Substitutions in a minibinder against an Aeromonas response regulator

The target is a response regulator transcription factor from Aeromonas, possibly a single domain of the full protein. Its site is a stretch of helices and loops where hydrophobic patches lie among charged side chains, and the binder is a helical miniprotein of 90 residues. Every structure here, and every gain, loss or tie in binding, is computed rather than measured.

Target sequence: MDTRVNVILICDLPIVAWGLREMIAAQPDQMELIASVAHASEVAQWIDSDKCYVALLDLDGRHGIEQIPALLSGSNVRVLTLSSRDEFELQDRAVLAGACGAISKREPIEVLCKAIQKVHGGEYWVDRAATERILMAVVREQGASHAEQEKIARLTRKEKQTIAAITLGLDASTLGLDASTLEIAERLNISEHTLRNHLTSIYAKLGVRNRVGLYAYAQKHALTG

Starting binder: MDREDLLILLTFQRILHAYAESDDDSAAAFEFVREIFEDTVELLKDRGSPEAVRLAAGLFTLMVEARGGRAEVDEDGRIVEALSAAELRR

Structure prediction before any mutation:
Amino acid sequence: MDTRVNVILICDLPIVAWGLREMIAAQPDQMELIASVAHASEVAQWIDSDKCYVALLDLDGRHGIEQIPALLSGSNVRVLTLSSRDEFELQDRAVLAGACGAISKREPIEVLCKAIQKVHGGEYWVDRAATERILMAVVREQGASHAEQEKIARLTRKEKQTIAAITLGLDASTLGLDASTLEIAERLNISEHTLRNHLTSIYAKLGVRNRVGLYAYAQKHALTG
Amino acid sequence: MDREDLLILLTFQRILHAYAESDDDSAAAFEFVREIFEDTVELLKDRGSPEAVRLAAGLFTLMVEARGGRAEVDEDGRIVEALSAAELRR
């Protein structure tokens, strides 16, 4: 409640480590630096099983994401990674390795402090740019499936137009993100009843359970508007 | 966590990003985002992906707080509290 976040810094770049320690020290009411070490193997001696920790792991040094499993061996440490390299794959791989978040060192200090707080509270922090890259990588590596192509081939022209209309807001302003059937039906120049019939058929043909599943399917298979 | 879990999470993140970029502060817009979060958790739970549920919870909480609200989600992905900025002022 008024408990400060217990922070452990893992960084083997001395100038970077100095700056991060100063950032943490500037927030004495919100966080406390428990340890500053060069490698994840040095962390266990600082961990009290009765406390929770955020491990701030710098990925730009000699050691990278391979350190994450050692940090996660106990259930009381959550990992937030930092990177400055243009190789965005590194941030993506950190999240895949079990980090609770990945953030660019290009972000303002306030964003990093907020990310530390959110990870401490049990939430996950995913950089917007990394989110887009991971999504595109997943879409690209999904080769065409005969079974999925058969499902898509069963869609009528109107059903495809309906999917495109529903997913349009994912790439534009939030107008239409409320998924109002009235607004979508007006956009398609059909009744709400007709739209609901299309949606029922679409869900059945694609085997999706809810609108998030439909959005994901449409992005994966290039059915979006 | 596998590639399908990541696709679901990133789809959810795109929706959150669009909401966070909007100027729509209505109760209906906030309720929509809550429902999208709940749908996301349902899918990830059906897949047996507790790590992905925790990541979805973090993404939701971060978005709510970026808009000036407050959110708390338990480890099973259930919303304990989700208040918009407008609701917090009351």

In the starting model, binder helix 1 lays L6, L7 and L10 against target I134, L135 and A216, while binder R14 forms salt bridges with target E132 and D171. Binder helix 2 covers the target segment from R209 to G213. Each variant is built on the current lead, the best design so far, and compared with it.

1. For the D39L variant, we'd expect binding to be weaker than the starting design's. Binder D39, on helix 2, rests against target N210 and V212 and hydrogen-bonds to N210 through its backbone. With leucine there, the binder cannot be placed reliably, so there are no new contacts to read. A small polar side chain may suit this spot better than a hydrophobic one. The starting design remains the current lead.

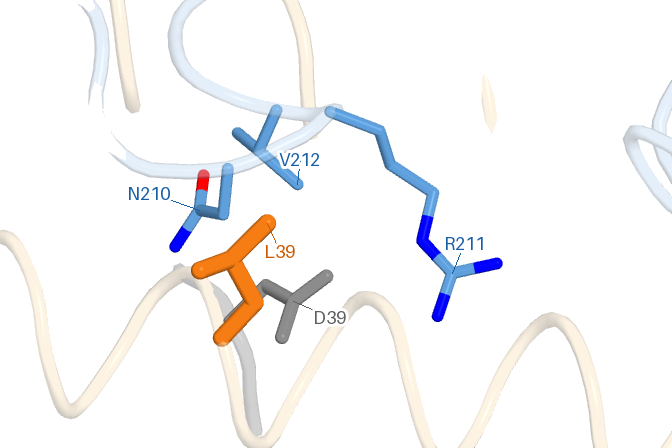
D39L beside target N210, R211 and V212, with the variant laid onto the earlier design's pose, the old side chain in gray, the new one in orange and target residues in blue. Dashes in these pictures mark polar contacts in a single prediction; a bond that most other predictions lack is treated as absent in the text.

2. As a result of E35D and I36Y, predicted affinity decreases. Both sit on binder helix 2, where E35 has no lasting contact with the target and I36 leans on target V212. The variant has no trustworthy bound position. Tyrosine could be too bulky beside the valine, and aspartate is a poorer helix former than glutamate, so either could be responsible. Neither is kept.

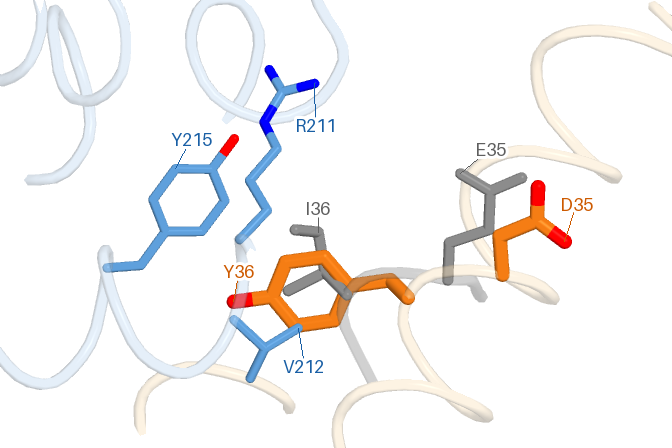
I36Y and E35D, shown with target R211, V212 and Y215.

3. With L10M and I36E, predicted affinity is compromised. Binder L10 on helix 1 touches target L135, and binder I36 touches target V212, so the pair alters a hydrophobic contact on each helix. Again, the model does not settle on a dependable complex. Putting a charge against valine is a plausible cost, but it cannot be separated from the effect of the methionine. The current lead is unchanged.

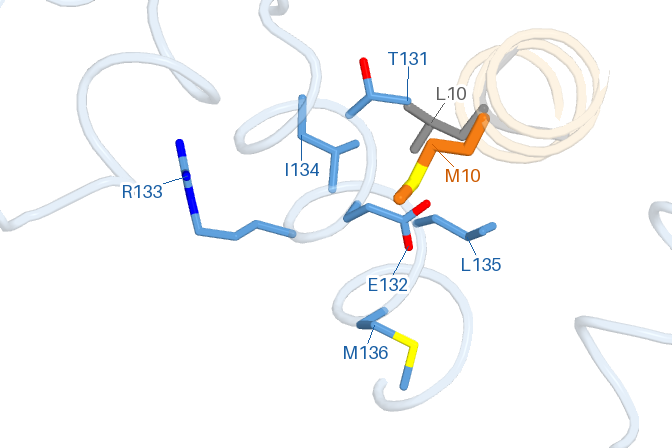
L10M laid onto the earlier design's pose, near target T131, E132, I134 and L135.

4. A quick pass on L59N: it seems to help predicted binding a great deal. L59, on binder helix 3, makes no consistent target contact, whereas the asparagine sits against target loop residue E123. Binder L62 also reaches E123 now, and binder L6 picks up target V138. A short amide probably suits this polar loop better than leucine does, letting helix 3 join the interface. This variant becomes the current lead.

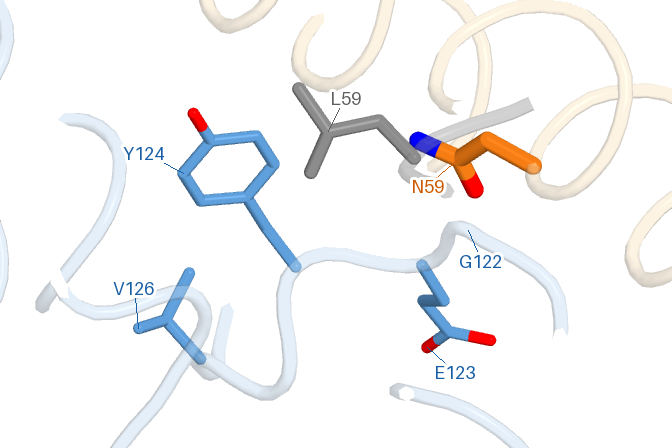
L59N alongside target G122, E123, Y124 and V126.

5. Given L43S, modelled binding to the target drops. Binder L43, on helix 2, lies across target R209, N210 and V212. Serine trades that packing for a hydrogen bond to N210, and farther off, binder E4 loses its hydrogen bond to target Q142. The likely lesson is that a new polar contact does not repay the surface that leucine buries here. L43 stays.

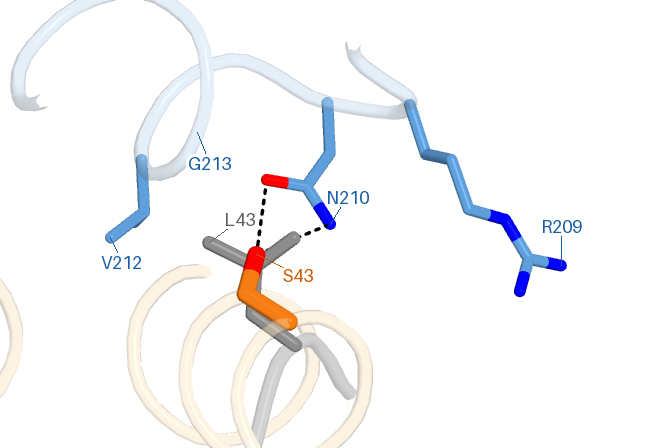
L43S with target R209, N210, V212 and G213.

6. Judged against the current lead, D24E confers essentially no change in predicted binding. D24 sits in a binder loop near target D178, a like charge, while the glutamate has no persistent target contact. Relieving repulsion sounds useful, but water probably screens this pair well enough that little is at stake. The substitution is not carried forward.

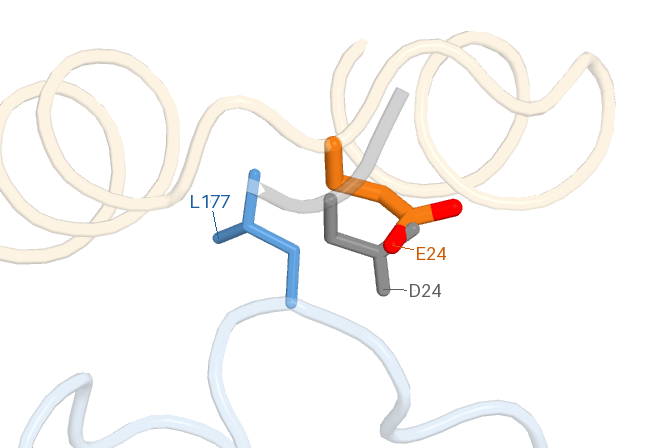
D24E, shown with target L177.

7. For the variant with E4D and R14N, both on helix 1, we'd expect weaker binding than the current lead's. Binder D4 keeps the salt bridge to target K220 but gives up the hydrogen bond to Q142. Binder R14 pairs with target E132 and D171 and hydrogen-bonds to Q219, whereas asparagine only grazes target R128, T131, L135 and L170. Losing arginine's reach and charge looks like the larger cost, and a new hydrogen bond from binder R54 to the backbone of target S75 does not rescue the variant. Both substitutions are dropped.

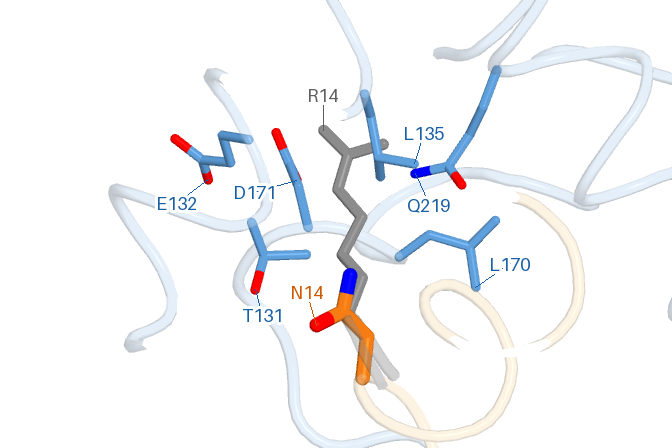
R14N among target T131, E132, L135, L170, D171 and Q219.

8. As a result of R14K and L43F, computed affinity decreases sharply. Binder K14 retains the salt bridge to target E132 and the hydrogen bond to Q219, though not the bridge to D171. Binder F43 abandons leucine's contacts with target R209, N210 and V212 and meets G213 instead. Nearby, binder E42 loses its salt bridge to target R209, while binder I36 gains contact with target R211. The large ring may be unseating helix 2, although this pair alone cannot assign the blame. The current lead stands.

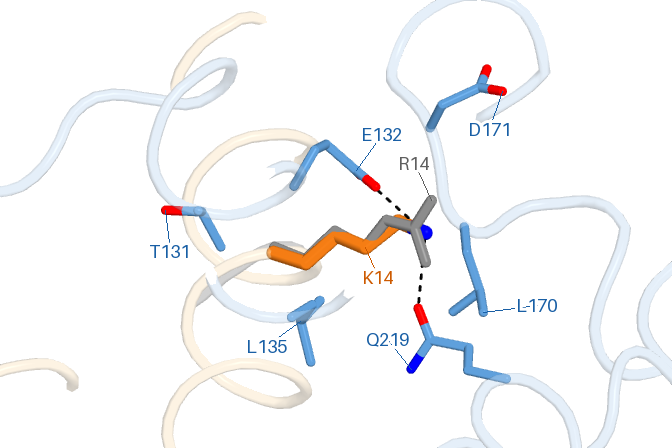
R14K, with target E132, L170, D171 and Q219 among the residues drawn.

9. With R14L and L43T, predicted affinity is badly compromised. Binder L14 touches target T131 and E132 but cannot form arginine's salt bridges or side-chain hydrogen bond, and binder T43 only brushes target N210 and V212. The hydrogen bonds from binder T11 to target Q219 and from binder E42 to target N210 also go. Binder L7 and I36 gain contact with target L135 and R211 respectively, apparently too little to offset the losses on both helices. Neither substitution is kept.

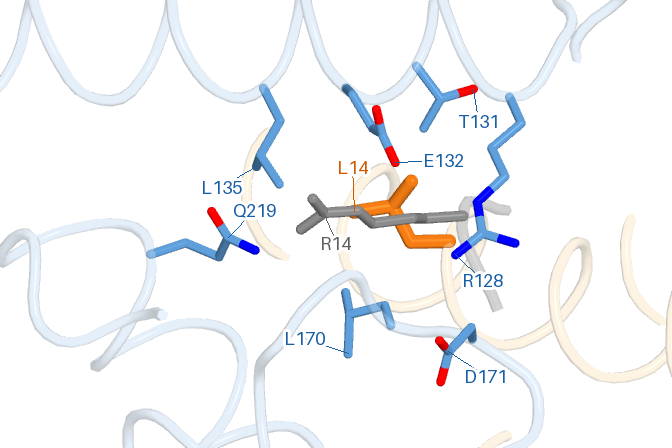
R14L near target R128, T131, E132, D171 and Q219.

10. On a quick pass, A18M seems binding-neutral in the prediction. Binder A18, late in helix 1, touches target L175, and methionine touches target L170 instead. Exchanging one leucine partner for another plausibly leaves no net gain, despite the larger side chain. The current lead keeps alanine.

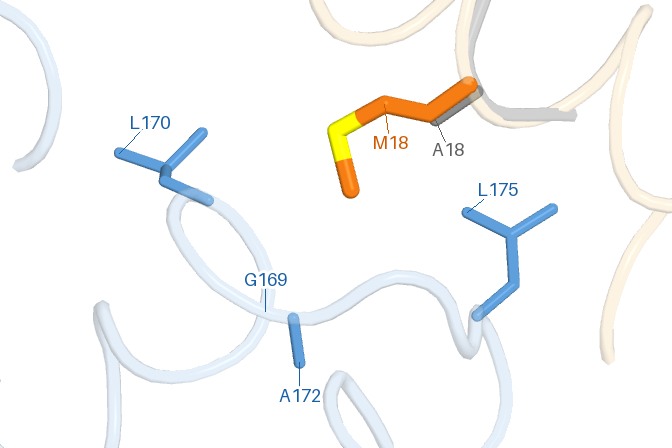
A18M with target G169, L170, A172 and L175.

11. Given L62G, predicted binding to the target rises. Binder L62, on helix 3, lies against target K118 and E123, while glycine has only a faint contact with E123. Binder Q13 also gains a hydrogen bond to the backbone of target V126. Glycine usually destabilizes a helix, but removing a bulky hydrophobic group from beside charged residues may let the surrounding interface settle better. The current lead now carries L59N and L62G.

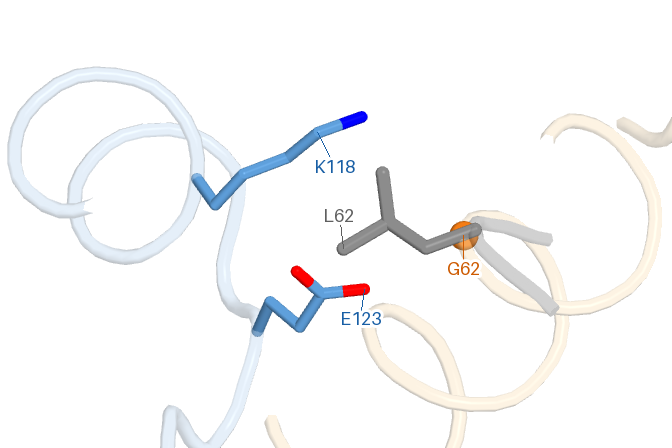
L62G beside target K118 and E123.

12. Judged against the current lead, Q13L with I36M confers improved binding in the model. On helix 1, binder Q13 hydrogen-bonds to the backbone of target Y124 and V126 and touches T131; leucine gives up those bonds and nestles against Y124 and T131. On helix 2, binder M36 keeps isoleucine's contact with target V212 and adds R211. Binder D39 gains hydrogen bonds to the backbone of both, and binder E42 gains packing against target R209, although binder L6 and N59 lose theirs against target Y124. Leucine may suit the tyrosine ring, and flexible methionine may seat helix 2 more closely, but neither can be credited alone. Both join the current lead.

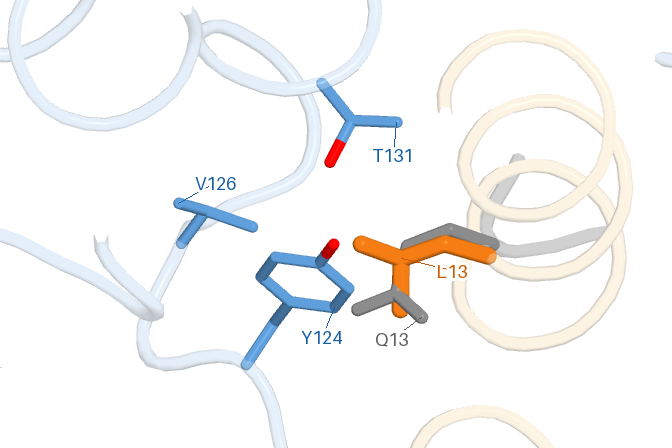
Q13L with target Y124, V126 and T131.

13. For the H17R and N59Q variant, we'd expect binding to be weaker than the current lead's. On helix 1, binder R17 keeps histidine's hydrogen bonds to target V126 and T131 and adds one to the D127 backbone, but no longer lies against R128 or T131. Binder N59 hydrogen-bonds to the backbone of target G122 and Y124 and touches E123, whereas glutamine merely rests on Y124. Binder L13 also loses its target contacts, though binder L6, L10 and R14 gain some. The longer side chains may overshoot a closely fitted loop, with each one's share unknown. H17 and N59 stay.

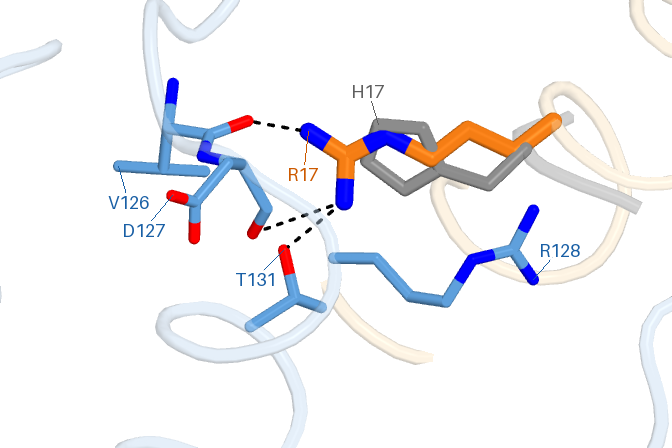
H17R alongside target V126, D127, R128 and T131.

14. With R14K alone, computed affinity holds. Like arginine, the binder's lysine forms a salt bridge with target E132 and a hydrogen bond with Q219. Here it also pairs with target D171, and its packing shifts from E132 and L170 to L135. Either long, positive side chain seems adequate. That points to L43F as the main problem in variant 8, with the caveat that the background has since changed. The current lead retains R14.

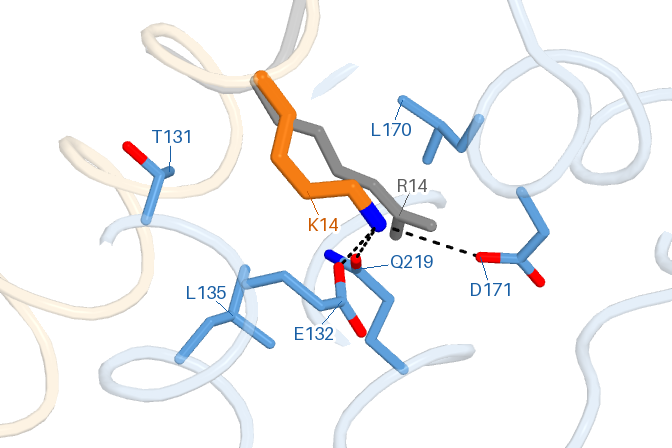
R14K among target T131, E132, L135, L170, D171 and Q219.

15. With E4D, predicted affinity is essentially unaltered. Near the start of binder helix 1, both acids form a salt bridge with target K220, and aspartate adds a hydrogen bond to target Q142 without evident benefit. Side-chain length appears to matter little here, which supports R14N as the likely cause of the loss in variant 7. E4 is retained.

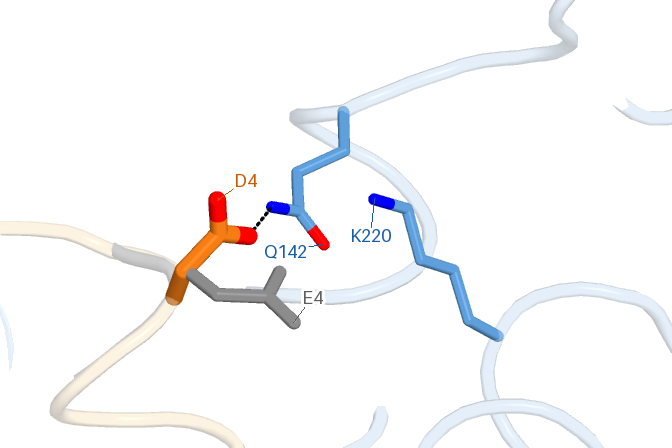
E4D with target Q142 and K220.

The best design overall is variant 12, carrying Q13L, I36M, L59N and L62G. Its predicted binding is far better than the starting design's, and its interface is modelled with confidence.

Final binder: MDREDLLILLTFLRILHAYAESDDDSAAAFEFVREMFEDTVELLKDRGSPEAVRLAAGNFTGMVEARGGRAEVDEDGRIVEALSAAELRR

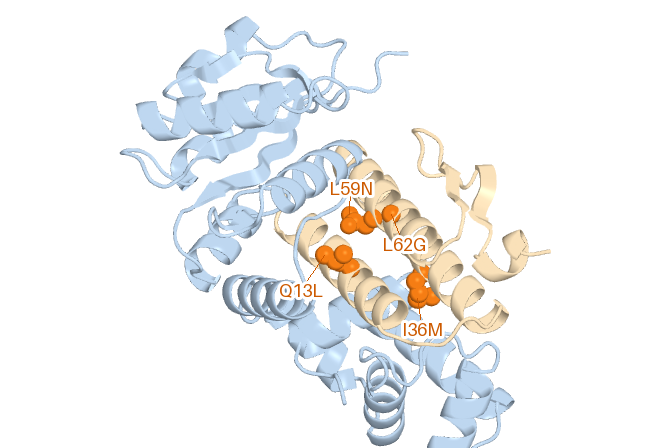
The whole final complex, with the target in pale blue, the binder in pale orange and the side chains that differ from the start as orange spheres.

Taken together, the predictions favor a binder that engages this target with three helices. On helix 1, leucines at 6, 7, 10 and 13 cover a target surface that includes L96, Y124, I134, L135, V138 and A216. Binder position 14 does best with arginine or lysine reaching target E132 and Q219, position 4 accepts either acid opposite target K220, and histidine at 17 fits the target loop around V126.

On helix 2, the models favor aspartate at 39, leucine at 43 and a nonaromatic hydrophobic residue such as methionine at 36, all gathered around target V212. On helix 3, they favor asparagine at 59, which bonds to the backbone of target G122 and Y124, and glycine over leucine at 62.

The clearest things to avoid, by these predictions, are leucine at binder positions 39, 59 or 62 and serine at 43. Paired substitutions also argue, less directly, against an uncharged residue at 14, threonine or phenylalanine at 43, tyrosine or glutamate at 36, and lengthening 17 and 59 together.